The target is a uracil-DNA glycosylase-like domain-containing protein.

Target sequence: MIRYRYKKPVILFVGINPHPGSFNRRVPFSNNKLFWYLLSEAGLIKEKREELRDDKTLERVYKEKFNTVYELGFVNIIDRPTRDITGIKKHEELPGRKKISRIIKAEMPKVVCFIGKVTYEKYAGSKDFSFGWQENIGASKVFVMHFPLRGEALIRVRELQEIKRTIQSL

Starting minibinder: MKKFLVRQKVKPKPGSKFFEDEIDIVLVVSVSDDNPTVKEIVNEFNSYNFTDSEQKKIEIVDLDIRPYED

Folding the sequences together gives this model.
Amino acid sequence: MIRYRYKKPVILFVGINPHPGSFNRRVPFSNNKLFWYLLSEAGLIKEKREELRDDKTLERVYKEKFNTVYELGFVNIIDRPTRDITGIKKHEELPGRKKISRIIKAEMPKVVCFIGKVTYEKYAGSKDFSFGWQENIGASKVFVMHFPLRGEALIRVRELQEIKRTIQSL
Amino acid sequence: MKKFLVRQKVKPKPGSKFFEDEIDIVLVVSVSDDNPTVKEIVNEFNSYNFTDSEQKKIEIVDLDIRPYED
């Protein structure tokens, strides 16, 4: 089970649900660590790829620094692990919409970043959007990034850097 | 809207800067056409996973498409 960390974050990351490997490690995106490498390359965390490759180091960074030092947050719409999207049941995302909305209202992040198009589609209940900036949720700006576990790293790093620049100009 | 389960294996073309050498992607996609073509289904699938630029840098190694019901 992953204990989510999202107290007063500057950026709240929203995922769809954990892979079983990440669920068992109790750290989001720890089955495939590319997301963490992107955070490092974008300058959102200080640890380098070489350090983050180690499961124990990654766990310590998540538990001790991710939220409290780096002011980042993470929560999934669905807590139940599946190997892929086909394991998600019809309407299983509905409780998560309410959960995420309550967290955004209570914690007031400057930016909510939905990780992947599927994640925002499940949250919003609509396909009528493009990647990038969306309508605000309350006072929070909203961004939909490309899924980190495929494609070119540079494109995903640039998306994270745009979020960082936007926060710095607030 | 008609739903399809798409399983696609791709690999990056030589010289591209992808993290992974070979990628298995599974997604359920919805299309509005009553009789969508394979191309329409694949275009919808790729729009979730890749930018337009990235789509030019991948080779499809395997593709399986089936109707999907919730």

All structures and binding effects described here are computed predictions, not measurements.

## Trial 1: Y48F

Tyr48, on the binder's first helix, lies against target Lys117, Val118 and Glu121 and hydrogen bonds to that glutamate. Under Y48F, interaction with the target is predicted to be strongly disfavoured. No reliable pose emerges. Only the hydroxyl is gone, so its bond to Glu121 is probably an anchor. The starting design remains our template.

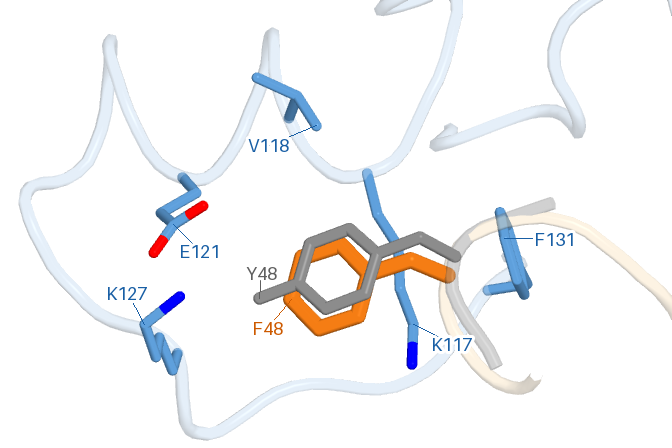
Y48F near target Lys117, Val118 and Glu121, with the old side chain gray, the new one orange and target residues blue. These views use one predicted model apiece and draw its polar contacts as dashes; some don't hold up in repeat predictions, and the text doesn't count them.

## Trial 2: F19L

Binder loop residue Phe19 rests on target Leu34, Leu38 and Ala153. Here's what F19L does: it raises predicted affinity. Leucine keeps those contacts, reaches target Glu152 and makes a backbone-to-backbone hydrogen bond with Gly151, perhaps because the smaller side chain seats the loop better. This becomes the template.

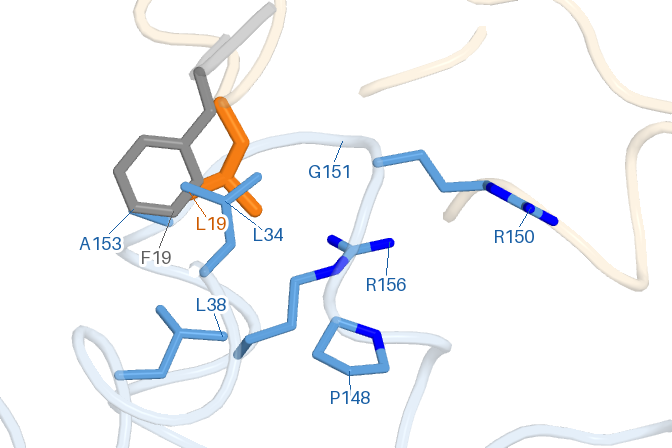
F19L among target Leu34, Leu38, Gly151 and Ala153.

## Trial 3: R7E, L19M, F50I, T51M

Alongside L19M, R7E reverses a first-strand charge grazing target Asp84, while F50I and T51M alter a loop lying on target Arg150, Gly151 and His146. Where these changes are made, predicted affinity drops sharply. The binder has no dependable placement, and no single change can be blamed.

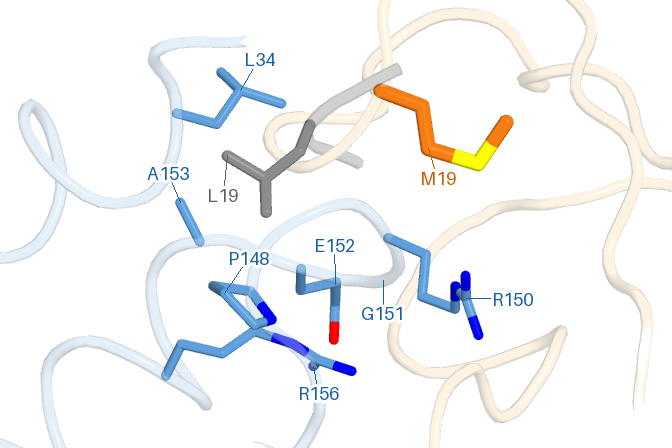
L19M overlaid on the template's pose, near target Leu34, Gly151 and Ala153.

## Trial 4: M1G, L19G, L27I, F50Y

Glycine replaces both Leu19 and the binder's terminal Met1, which skims target Lys127. L27I alters a second-strand contact with target Val118, and F50Y adds a hydroxyl to the ring on Arg150 and Gly151. Modelled binding trails the template's by far. Tyr50 keeps its partners and Ile27 shifts to target Ile85, but Gly19 gives up the hydrophobic patch and backbone bond, and binder Ile23 leaves Arg150. I suspect L19G most, though it isn't isolated.

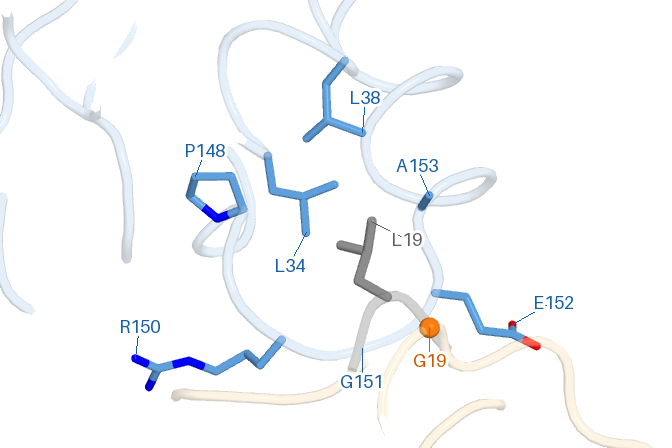
L19G beside target Leu34, Leu38 and Gly151.

## Trial 5: E44N, N49K, E54R, D70E

On the binder's helices, Glu44 and Glu54 form salt bridges with target Lys127 and Arg156 respectively, and Asn49 hydrogen bonds to Arg150 and Arg156. The binder's terminal Asp70 touches target Lys90. With these changes in place, predicted binding is much weaker. No convincing pose remains, plausibly because salt bridges are removed and new positive charges face the target's arginines.

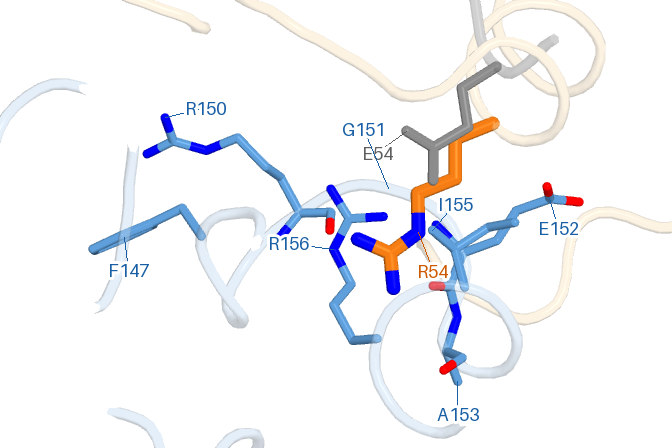
E54R overlaid on the template's pose, near target Arg150, Glu152 and Arg156.

## Trial 6: D33S

Asp33 sits in a binder loop with no lasting target contact. Under D33S, the interaction is expected to be essentially unaffected. Serine doesn't engage the target either, and the template stands.

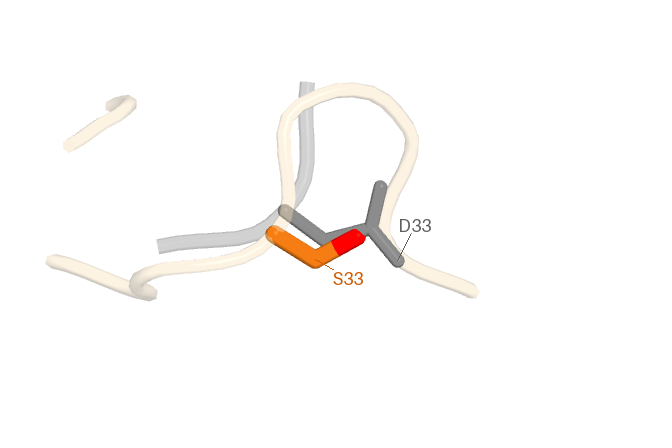
D33S, with no target residue close enough to draw.

## Trial 7: V26T, N49Q, K57H, D70S

The binder's second-strand Val26 touches target Asp84, and its second-helix Lys57 pairs with target Glu152. Asn49 and Asp70 meet the target's arginines and Lys90 as before. Together, these changes lower predicted affinity. Gln49 preserves the asparagine's bonds, but Thr26, His57 and Ser70 only brush their partners. The lost salt bridge may contribute, and new contacts from binder Thr51 and Glu54 to target Ile155 apparently don't compensate.

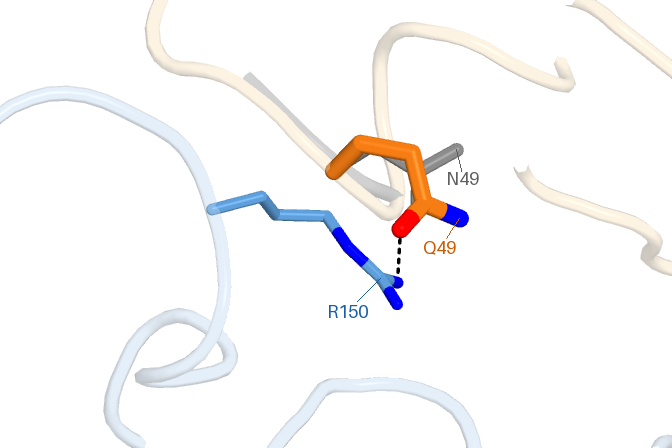
N49Q beside target Arg150.

## Trial 8: V26A, D33S, N43D, F45L

Of these binder residues, only Val26 steadily touches the target, at Asp84; Asp33 is in a loop, and Asn43 and Phe45 are on the first helix. Where these changes are made, computed affinity climbs. Ala26 just grazes target Asp84, Ile85 and Thr86, while binder Leu27 now rests on Ile85. The strand may settle differently, but the credit can't be assigned, although D33S alone did little. All four changes enter the template.

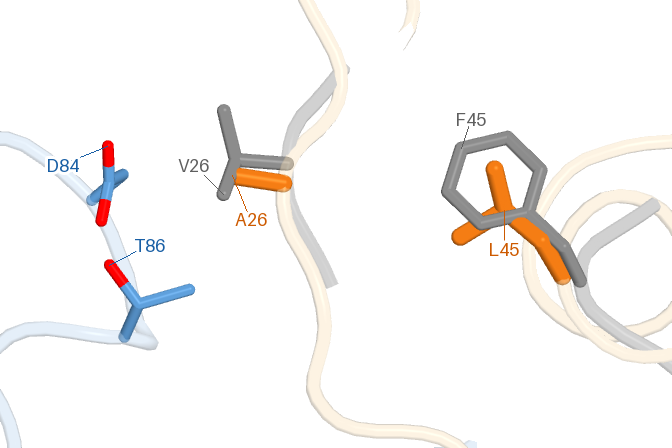
V26A and F45L, with target Asp84 and Thr86.

## Trial 9: D24E

Asp24, on the binder's second strand, only just reaches target Arg150. Predicted binding by the D24E variant resembles the template's. The longer acid still merely skims the arginine and gains no salt bridge, so the tie makes sense. Asp24 stays.

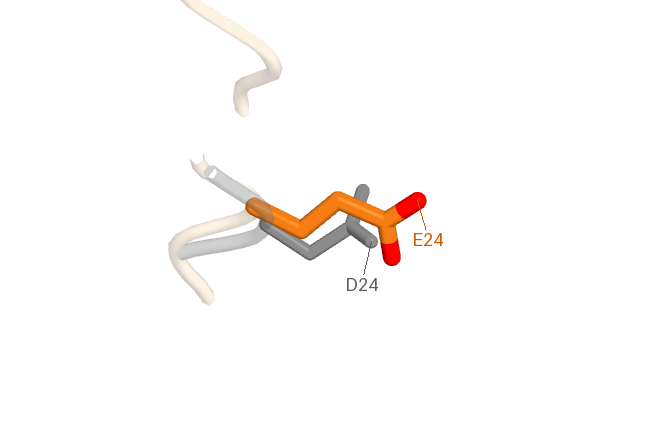
D24E, with no target residue close enough to draw.

## Trial 10: F18Y, S30A, Y48F, E54M

Binder loop residue Phe18 covers target Gly151 and Glu152, and second-strand Ser30 makes a backbone hydrogen bond to target Lys127. Tyr48 and Glu54 hold target Glu121 and Arg156. With these changes in place, modelled binding is far weaker, and the binder's position becomes uncertain. Y48F did as much alone, so we learn little about the others.

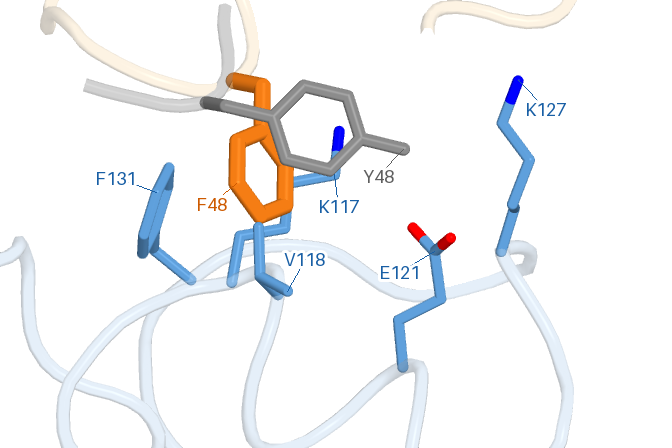
Y48F overlaid on the template's pose, near target Lys117, Val118 and Glu121.

## Trial 11: L27F

Leu27, on the binder's second strand, lies against target Ile85. Under L27F, the predicted interaction is about unchanged. The ring reaches target Val118 as well, and binder Ala26 and Val28 pick up target Asp84 and Thr86. The contacts don't explain why this brings no gain, and leucine stays.

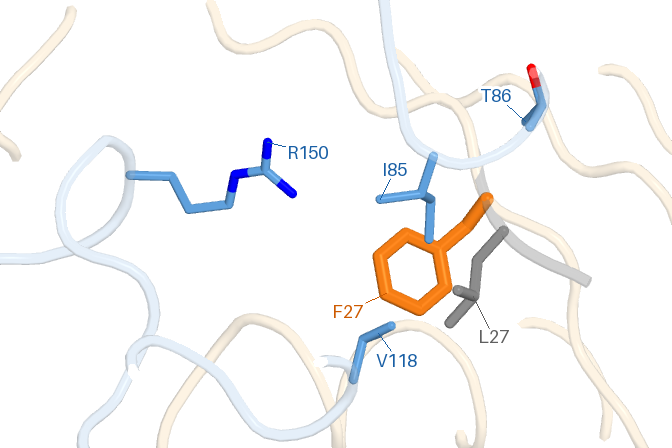
L27F among target Ile85, Thr86 and Val118.

## Trial 12: E20L, I25F, Y48R, N49Q

Binder loop residue Glu20 hydrogen bonds to target Asn32 and touches Leu34. Second-strand Ile25 and helical Asn49 meet target Arg150, while Tyr48 bonds to target Glu121. This set lowers predicted affinity greatly. Phe25 and Gln49 keep their partners, but Leu20 and binder Ser30 lose their hydrogen bonds. Arg48 forms a salt bridge with Glu121 yet leaves target Val118, suggesting that a charge pair may not replace the ring's packing.

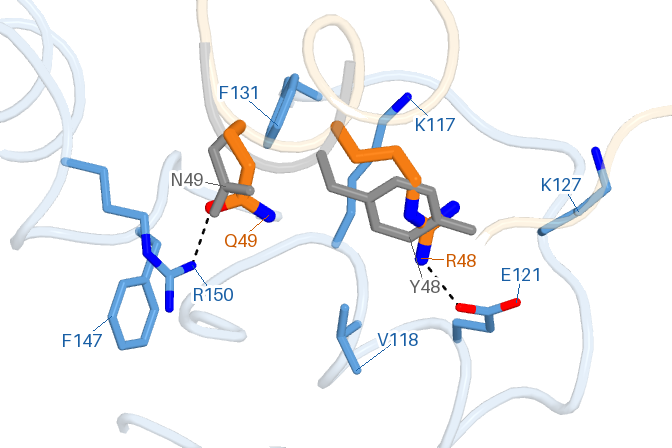
Y48R and N49Q, with target Lys117, Val118, Glu121 and Arg150.

## Trial 13: P12A

Pro12, on the binder's first strand, has no persistent contact with the target. Predicted binding by the P12A variant surpasses the template's. Alanine has none either, so contacts don't explain the gain. Restoring a backbone amide might relax the strand leading into the loop that carries Leu19. P12A joins the template.

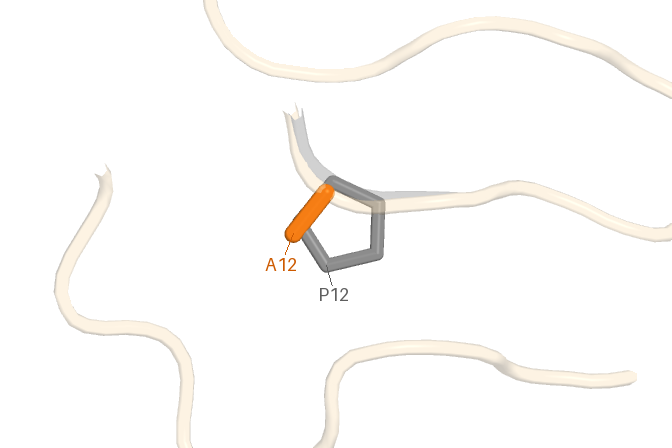
P12A, with no target residue close enough to draw.

## Trial 14: L5F, K17H, F18I, D24G

On the binder's strands, Leu5 touches target Thr86 and Asp24 grazes target Arg150. In its loop, Lys17 skims the target's Gly151 to Ala153 stretch, where Phe18 also sits. With these changes in place, binding is expected to be much weaker. Phe5 keeps Thr86, but His17 and Gly24 disengage and Ile18 loses target Glu152. Binder Leu19 and Glu20 also lose target Leu38 and Leu34 respectively, suggesting that the whole loop sits less well.

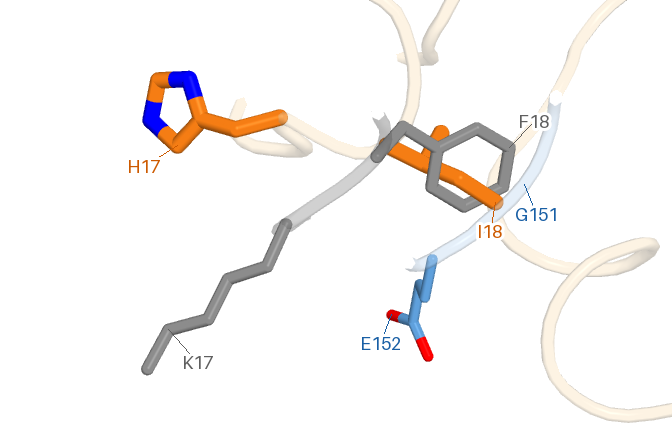
F18I and K17H beside target Gly151 and Glu152.

## Trial 15: L5V

This change shortens the binder's first-strand Leu5, which rests on target Thr86. Under L5V, the modelled interaction is much the same. Valine still reaches Thr86, which probably suffices. Binder Val28 also meets that threonine, and Asp70 gains a salt bridge to target Lys90, without evident benefit. Leu5 stays.

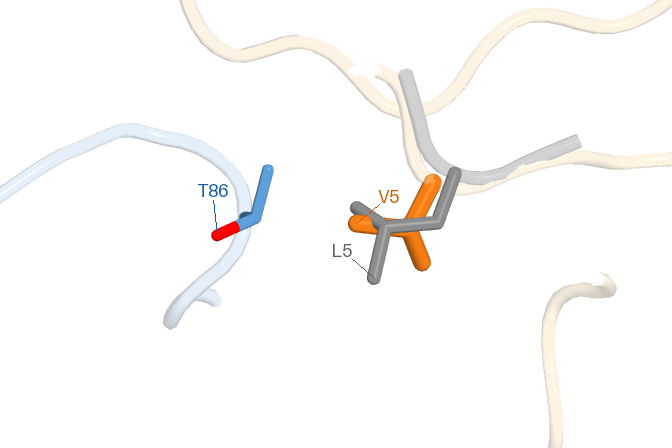
L5V beside target Thr86.

## Trial 16: K57R

Lys57, on the binder's second helix, lies against target Glu152 in a salt bridge. Here's what K57R does: it leaves predicted affinity about level. Arginine preserves the bridge, so the charge probably matters more than the shape. The template keeps lysine.

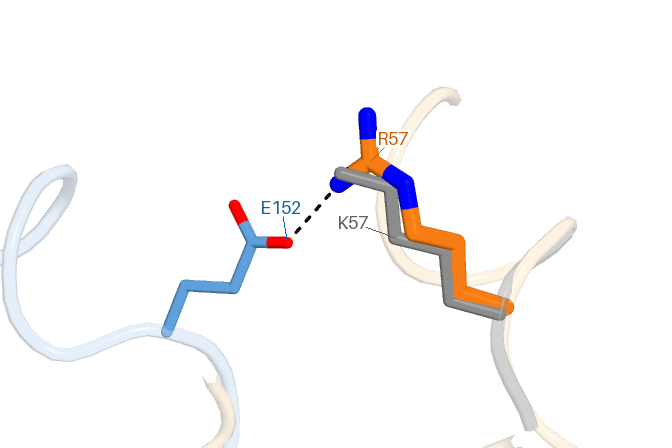
K57R beside target Glu152.

## Trial 17: K9R, K17G, L19F, N49G

The binder's first-strand Lys9 has no stable target partner, and Lys17 only brushes the target's Gly151 loop. Leu19 occupies the hydrophobic patch, and Asn49 holds target Arg150. Where these changes are made, computed affinity falls steeply. Arg9 and Gly17 behave like their predecessors, while Phe19 keeps the backbone bond but loses target Glu152. Gly49 retains its backbone bond to target Arg156 but releases Arg150. That loss and the reversal of F19L are the likeliest causes.

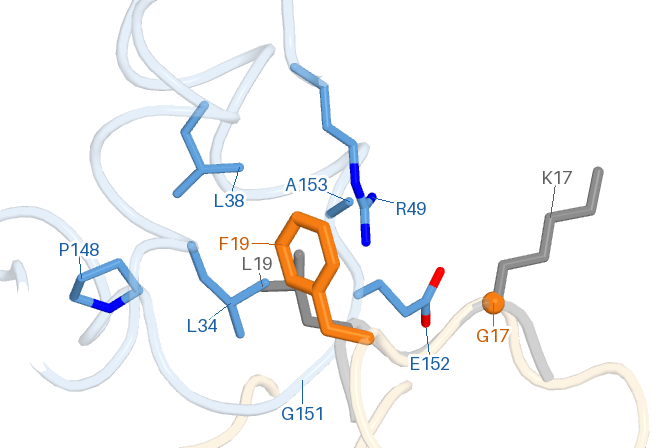
L19F and K17G, with target Leu34, Leu38, Gly151 and Glu152.

## Trial 18: E20L

Here the binder loop's Glu20, bonded to target Asn32 and touching Leu34, changes alone. Predicted binding by the E20L variant resembles the template's. Leucine keeps the Leu34 contact without the hydrogen bond, and binder Phe50 slips off target Arg150. The Asn32 bond therefore looks dispensable, though Glu20 stays.

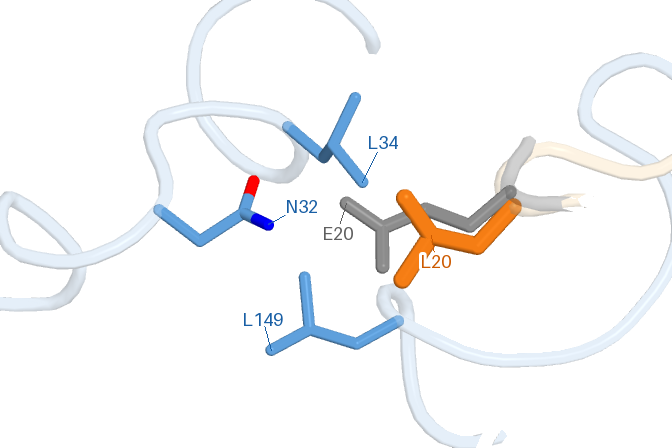
E20L near target Asn32, Leu34 and Leu149.

## Trial 19: F18R, Y48H, F50L, E54S

Binder Phe18, Phe50 and Glu54 gather around the target's Arg150 to Arg156 segment, while Tyr48 lies on the helix bearing target Glu121. With these changes in place, predicted binding is far weaker. No trustworthy pose is found, probably because both patches are disturbed at once.

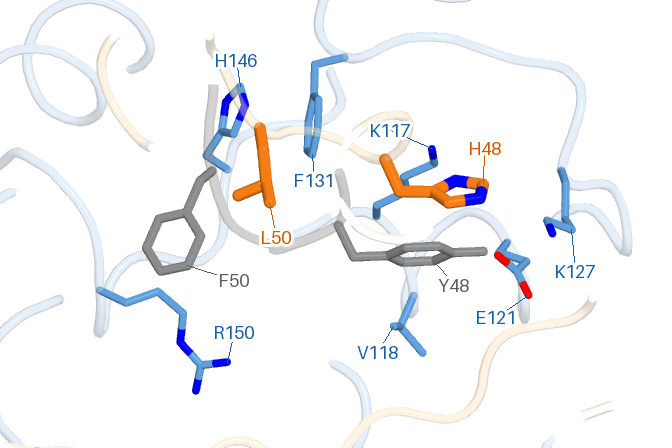
Y48H and F50L overlaid on the template's pose, near target Val118, Glu121, His146 and Arg150.

## The final design and the target's preferences

The best design is the template from trial 13, carrying P12A, F19L, V26A, D33S, N43D and F45L. It has a confidently modelled interface and is predicted to bind far better than the start.

Final sequence: MKKFLVRQKVKAKPGSKFLEDEIDIALVVSVSSDNPTVKEIVDELNSYNFTDSEQKKIEIVDLDIRPYED

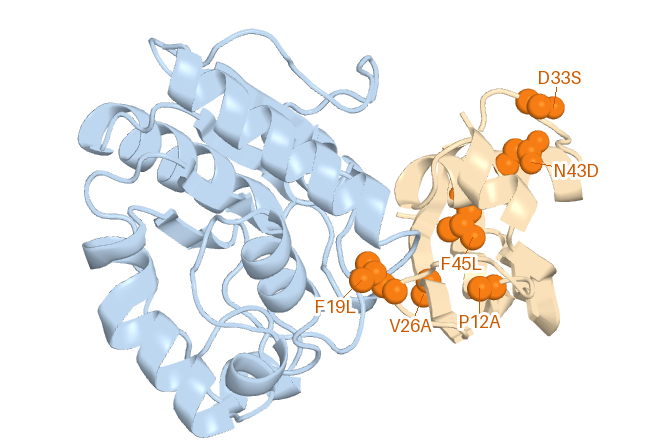
The final complex, with the target pale blue, the binder pale orange and side chains that differ from the start as orange spheres.

The predictions most clearly favour tyrosine at binder position 48, with its ring on target Lys117 and Val118 and its hydroxyl on Glu121, and leucine at 19, against target Leu34, Leu38 and Ala153.

Around the target's Arg150 to Arg156 segment, they favour keeping the binder's aromatic Phe18 and Phe50, hydrophobic Ile23 and Ile25, an amide at 49 for Arg150, an acid at 54 for Arg156 and a base at 57 for Glu152. That evidence comes mostly from grouped changes and is less certain.

Binder positions 5, 20, 24, 27 and 33 tolerate the single changes tried, and residues outside the interface, such as 12, can offer gains where extra contacts do not. The predictions argue against removing Tyr48's hydroxyl and, more tentatively, against glycine at 19 or 49 or positive charge facing the target's arginines.